Changes to an antibody Fv modelled against a bacterial carrier domain-containing protein

The target was a bacterial carrier domain-containing protein.

Target sequence: MIRRFVESHMVALEDHPGLGDQDNFFERGFVDSLFATQLIAFLESRLGIVVTDEDLDVANFCSIARVAEFVGRKKSV

Starting Fv, with heavy (HC) and light (LC) chains each numbered sequentially: VH: QVQLKESGPGLVAPSQSLSITCTVSGLKLSNAIFNWVRQPPGKGLEWLGMIDFFGNKYYNSTLKSRLSISKDNSKSQIFLKMNSLQTIDDARYYCVRAHLASFNMDYWGQGTLVTVSA VL: QAVVTQESALTTSPGETVTLTCRSSTGVINPDNGPNWVQEKPDHLFTGLIGAKGKKNPGVPARFSGSLIGDKAALTITGAQTEDEAIYFCALLYNNVWVFGGGTKLTVL

Structure prediction before any mutation:
């Protein structure tokens, strides 16, 4: 689910090697600067997660693996 | 609490460069997006540019050749440099945070007044 | 470059509902890049109200809401109050460039 959401918002790139779970998709230029906002809205609406100001750290949202870890932490409370 | 404070020269001679420093408290710069916005006297707002949380920079296309935005994460400072100032550049200059979740320009500094005169 | 247009002035009364609009010369407002709404009060006091997808900043009164109506972005104040008298700017994002509207002066009499 997370992978599909990220892939659907990737900028058009000629012949890129695809998105690995550990790829920092902001640093690699796979997504634009507004994508963080779009991702957080997706997590809240689709997965029912409450994202607080304390959660607003780009390290939580910069790769598929990081997002999955964040989701796991928020749901285990 | 997030706080933003601009510090600039006040007066600038024509054709000289402007340097403004925004000092940020209550937030790590590496995890935020920051904008520079100006308001000429009696006029509306003009967006100048932004620096994102990875250091990528985006500029107003009509001003791009005269602008440079940078940051120093260790000092919690964001910098605006503008070259070749003229009286049309008279304005109050603001440092503005964009909220990661909403992309809203939510925290504004008080702004610093810049006047270009001989 | 896109031109963003707002009403120059609107007048309302305490308790009334008022809607401020924001339109783009491109004819389309991207719902995912949703408009920012910013309030200016004397003396150069700027406060962000509403961001992408109508998301309100903490502390913004419940009477403020952001929406899309047709091809326009809208800021609605439900039950306007005298302290809402201010200038309201919208900003739209195009290819990582923000464009501000001219601002709407709201008078509450």

All complexes were computer models, so every binding outcome is a prediction rather than a measurement.

1. The first variant combined HC L100F and S102R, both in CDR-H3. Leu100 had packed against target Ala36, Ile40 and Leu56, with a backbone hydrogen bond to Thr37, which Ser102 only grazed. The pair was expected to help and became the reference. Phe100 kept target Ala36 and Leu56, exchanging Ile40 and Thr37 for Asp57, Val58 and Phe61. Arg102 formed a salt bridge with target Asp53, and HC Asn31 gained a hydrogen bond to the target's Val58 backbone. Broader nonpolar packing and charge pairing were both plausible causes, but could not be separated.

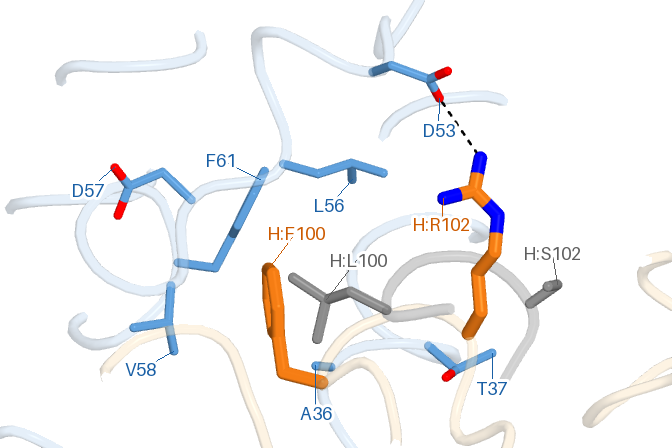
HC L100F and S102R near target Ala36, Asp53, Leu56, Val58 and Phe61, with old side chains gray, new ones orange and target residues blue. Only one of the repeated predictions is pictured each time, with dashes for its possible hydrogen bonds; the text follows the consensus of the predictions, so the two can differ.

2. HC F53Y added a hydroxyl to a CDR-H2 ring that rested on target Phe26 and Val58. It was expected to make little difference, and the reference stood. Tyrosine met the same two residues, suggesting that the ring did the work and the hydroxyl added nothing.

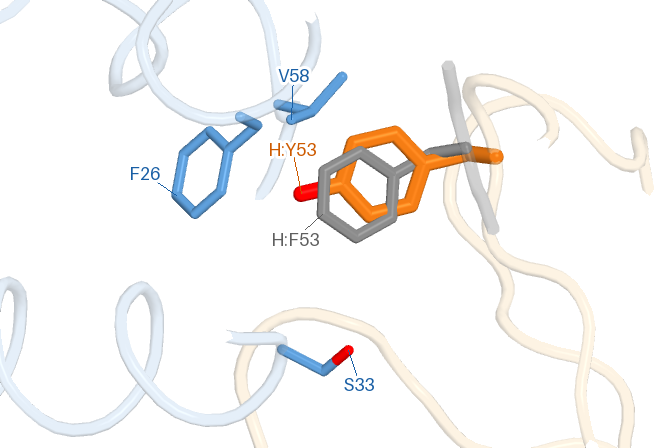
HC F53Y beside target Phe26, Ser33 and Val58.

3. In CDR-H2, HC N56S shortened a side chain that hydrogen-bonded to the backbone of target Phe26. Neither help nor harm was expected, so Asn56 stayed. Serine scarcely reached Phe26, implying that the bond was worth little, as is common where water can substitute.

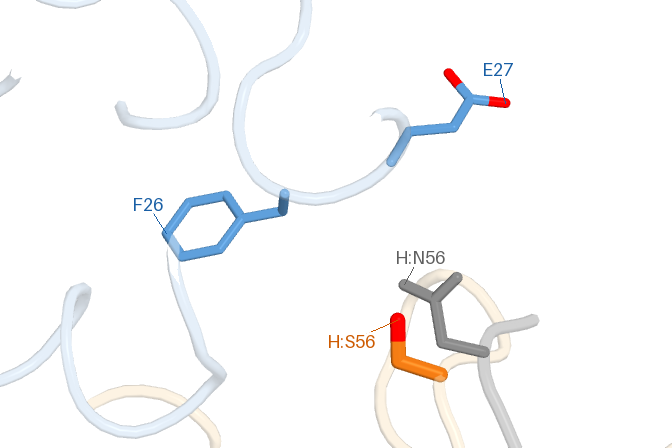
HC N56S near target Phe26 and Glu27.

4. HC Y58W enlarged a CDR-H2 residue that only brushed target Ser33. Predicted binding was about the same, and the change was dropped. Tryptophan remained just as peripheral, although LC Asn96 gained packing against target Asp32. The larger ring apparently found little to cover.

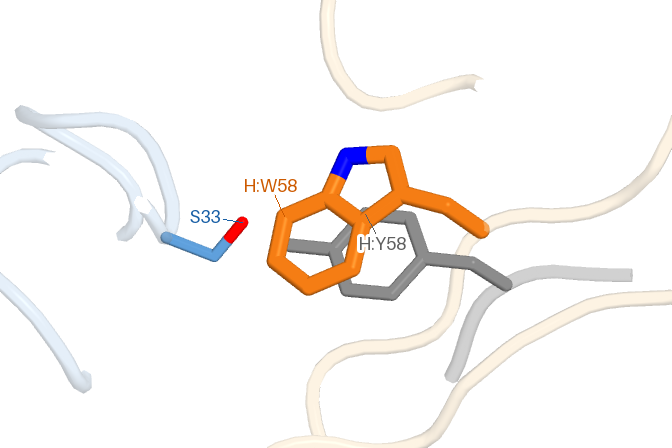
HC Y58W beside target Ser33.

5. HC F103M replaced a CDR-H3 ring lying against target Ser33 and Leu34. No real effect was expected, and Phe103 was retained. Methionine preserved both contacts, while LC Asn96 acquired a hydrogen bond to target Ser33. Nonpolar bulk seemed sufficient here, whether aromatic or not.

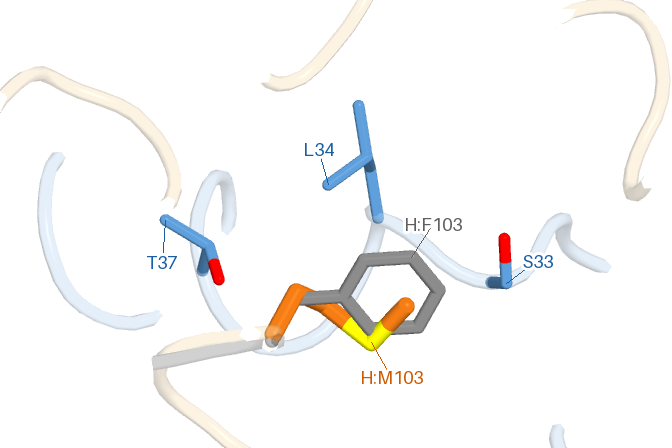
HC F103M with target Ser33, Leu34 and Thr37.

6. HC F100H was paired with LC P31Y in CDR-L1. Phe100 had contacted target Ala36, Leu56, Asp57, Val58 and Phe61, whereas Pro31 barely met target Leu34. Together they were expected to hurt severely and were discarded. The model gave no reliable placement from which to read contacts. A smaller, more polar ring may have suited the largely hydrophobic patch poorly, though removing proline could also have disturbed CDR-L1.

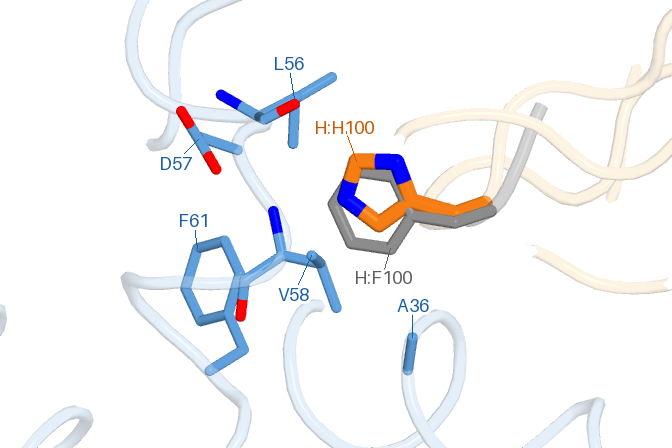
HC F100H with target Ala36, Leu56, Asp57, Val58 and Phe61.

7. HC F53H and F54R altered neighbouring CDR-H2 rings. Both had packed on target Phe26 and Val58, and Phe54 also on Asn24 and Glu27. This variant was expected to hurt, leaving the reference in place. Its binding geometry was uncertain. Loss of nonpolar cover over target Phe26 and Val58 was a likely reason, without either change being individually implicated.

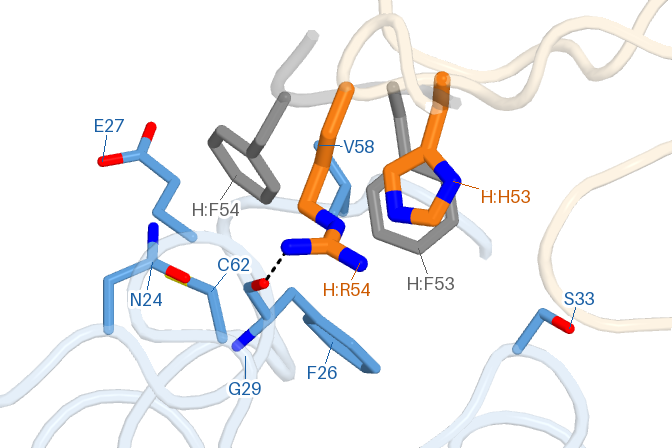
HC F53H and F54R around target Asn24, Phe26, Glu27 and Val58.

8. HC N56R and F100K introduced two positive charges. Asn56 had bonded to the target's Phe26 backbone, and Phe100 had occupied the patch around target Leu56, Val58 and Phe61. The combination was expected to hurt greatly and was set aside. No dependable complex emerged. Burying lysine among nonpolar groups would be costly even near target Asp57, although Arg56 may have shared the blame.

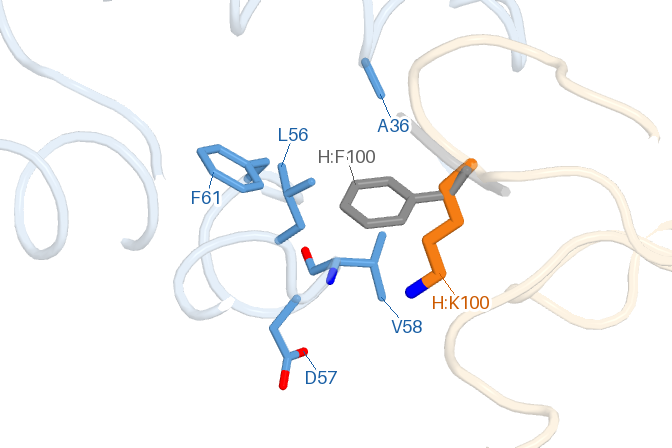
HC F100K, laid onto the reference pose, with target Ala36, Leu56, Asp57, Val58 and Phe61.

9. HC D52Q exchanged a CDR-H2 aspartate, in marginal contact with target Ser33, for a longer, neutral amide. Expected to help, it became the new reference. Gln52 hydrogen-bonded to target Ser33, as did LC Asn96. The latter bond had appeared in variant 5 without benefit, so the gain more likely came from glutamine's reach, or from removing a negative charge near target Asp32.

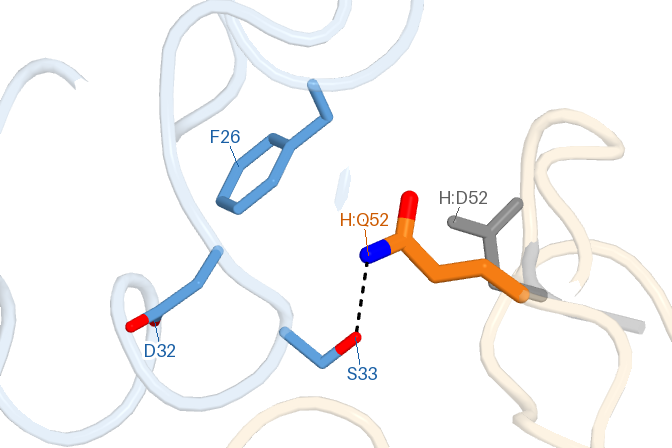
HC D52Q near target Phe26, Asp32 and Ser33.

10. HC S30K altered a CDR-H1 serine that had no consistent contact with the target. The change was expected to help and was carried forward. Lys30 formed a salt bridge with target Asp57, its long side chain presumably spanning a gap that serine could not.

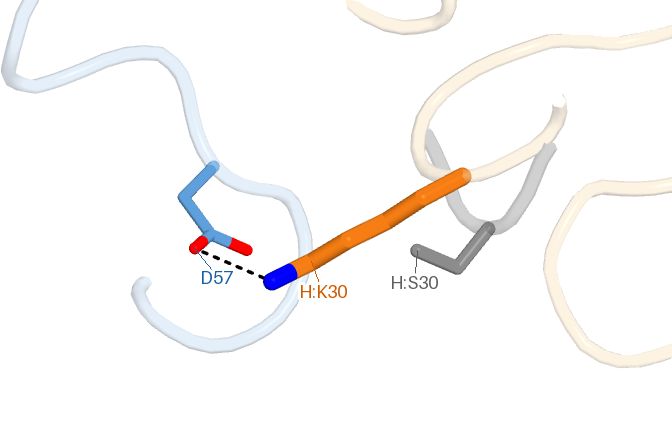
HC S30K beside target Asp57.

11. HC F100S accompanied LC P31R. Phe100 had covered target Ala36, Leu56, Asp57, Val58 and Phe61, while Pro31 lay at the edge of target Leu34. Substantial harm was expected, and neither change was kept. The Fv could not be positioned with confidence. Serine probably left the hydrophobic patch unfilled, but, as in variant 6, the loss of proline confounded that reading.

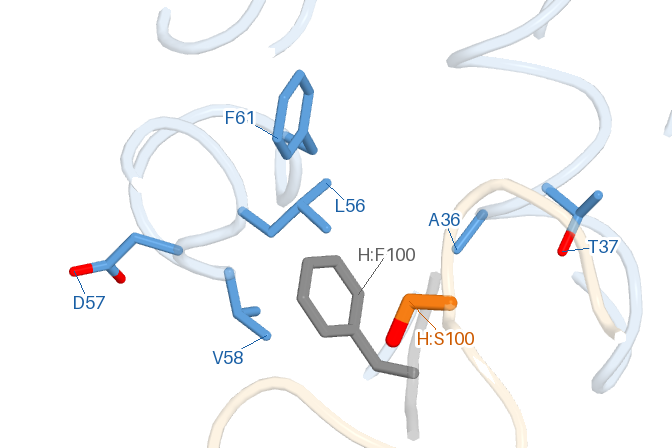
HC F100S with target Ala36, Leu56, Val58 and Phe61.

12. HC A32S in CDR-H1 was combined with LC D32N in CDR-L1. Ala32 had made no stable target contact, and LC Asp32 had hydrogen-bonded to target Gln38. These changes were expected to help, and both entered the reference. Ser32 still made no steady contact and Asn32 kept the same bond, so the contacts did not explain the gain. Removing a negative charge facing an acidic target was one possibility, and a subtle effect on CDR-H1 another.

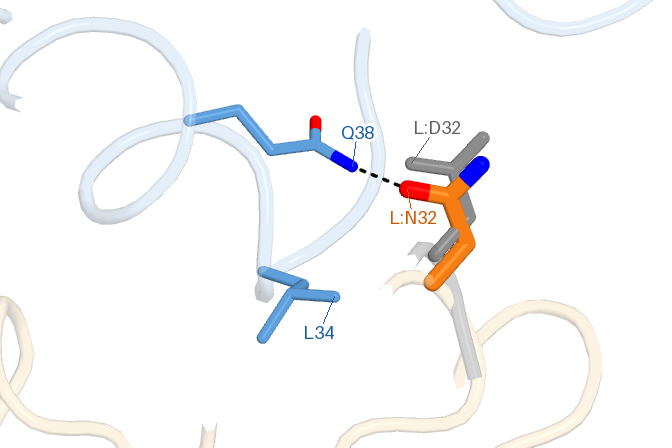
LC D32N near target Leu34 and Gln38.

13. HC F54Y modified the ring that by then lay across target Asn24, Phe26, Glu27, Val58 and Cys62. It was expected neither to help nor to hurt, and Phe54 remained. Tyrosine preserved these contacts. Nearby, HC Asn31 gained packing on target Asp57 and HC Asn56 lost packing on target Glu27. As at HC position 53, the ring appeared to matter more than the hydroxyl.

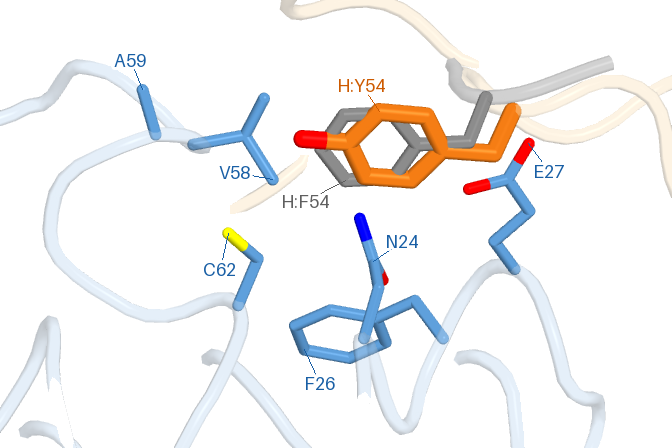
HC F54Y with target Asn24, Phe26, Glu27, Val58 and Cys62.

14. LC K53R in CDR-L2 came with LC N96D in CDR-L3. Lys53 had packed on target Thr37, while Asn96 had packed on target Asp32 and hydrogen-bonded to the side chain and backbone of Ser33. The expected effect was negligible, so the reference was unchanged. Both replacements reproduced these contacts, probably because they resembled the originals in shape, though opposing effects could have cancelled.

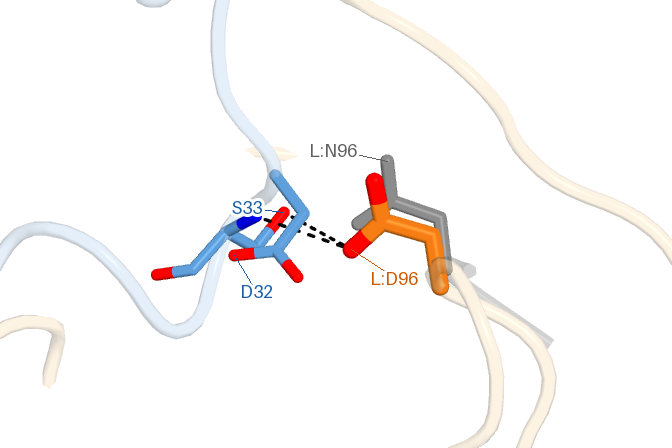
LC N96D beside target Asp32 and Ser33.

15. HC F54N and F100Y changed the ring over target Phe26, Val58 and Cys62 and the ring against target Ala36, Leu56, Val58 and Phe61. The pair was expected to hurt badly and was not adopted. Asn54 made only a hydrogen bond to the target's Phe26 backbone. Tyr100 exchanged target Phe61 for Phe26 and hydrogen-bonded to the backbone of Leu56, Asp57 and Val58. HC Asn56 lost its contacts with target Glu27, LC Asn96 lost packing on target Asp32, and LC Leu93 gained packing on target Leu34. The new bonds apparently could not replace the lost aromatic packing at HC position 54, although burying the Tyr100 hydroxyl may also have been costly.

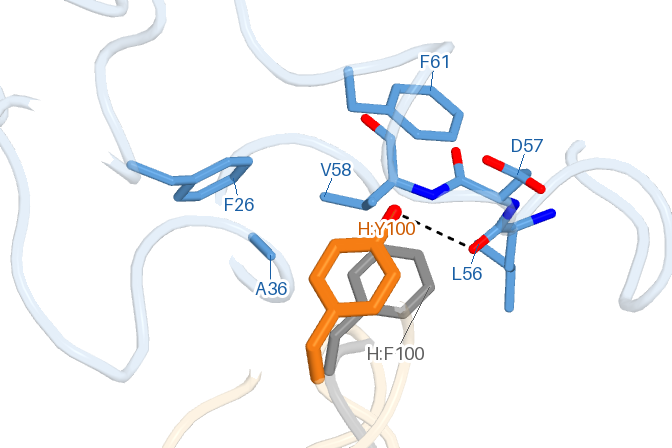
HC F100Y with target Phe26, Ala36, Leu56, Asp57, Val58 and Phe61.

The best design was variant 12, carrying HC S30K, A32S, D52Q, L100F and S102R, and LC D32N. It was predicted to bind far better than the starting Fv, with moderate confidence in the modelled interface.

Final sequence: VH: QVQLKESGPGLVAPSQSLSITCTVSGLKLKNSIFNWVRQPPGKGLEWLGMIQFFGNKYYNSTLKSRLSISKDNSKSQIFLKMNSLQTIDDARYYCVRAHFARFNMDYWGQGTLVTVSA VL: QAVVTQESALTTSPGETVTLTCRSSTGVINPNNGPNWVQEKPDHLFTGLIGAKGKKNPGVPARFSGSLIGDKAALTITGAQTEDEAIYFCALLYNNVWVFGGGTKLTVL

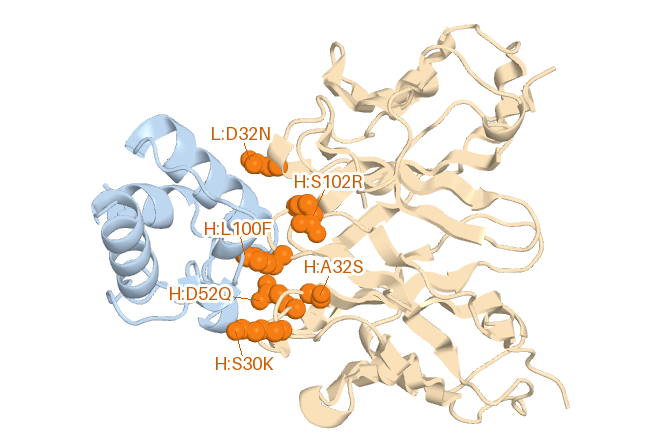
The whole final complex, with the target pale blue, the binder pale orange and side chains that differ from the start as orange spheres.

The predictions favored an aromatic core: phenylalanine at HC 100 against target Ala36, Leu56, Val58 and Phe61, and phenylalanine or tyrosine at HC 53 and 54 over target Phe26 and Val58. At HC 103, either phenylalanine or methionine served against target Leu34. Around this core they favored lysine at HC 30 for target Asp57, glutamine at HC 52 for target Ser33 and, less certainly, a neutral amide at LC 32 for target Gln38. Support for HC Arg102 was weaker, since it was never tested alone and its salt bridge was not among the final contacts. Extra bulk at HC 58 offered nothing. The predictions chiefly disfavored small, polar or charged replacements for the rings at HC 53, 54 and 100, although all of that evidence came from paired changes.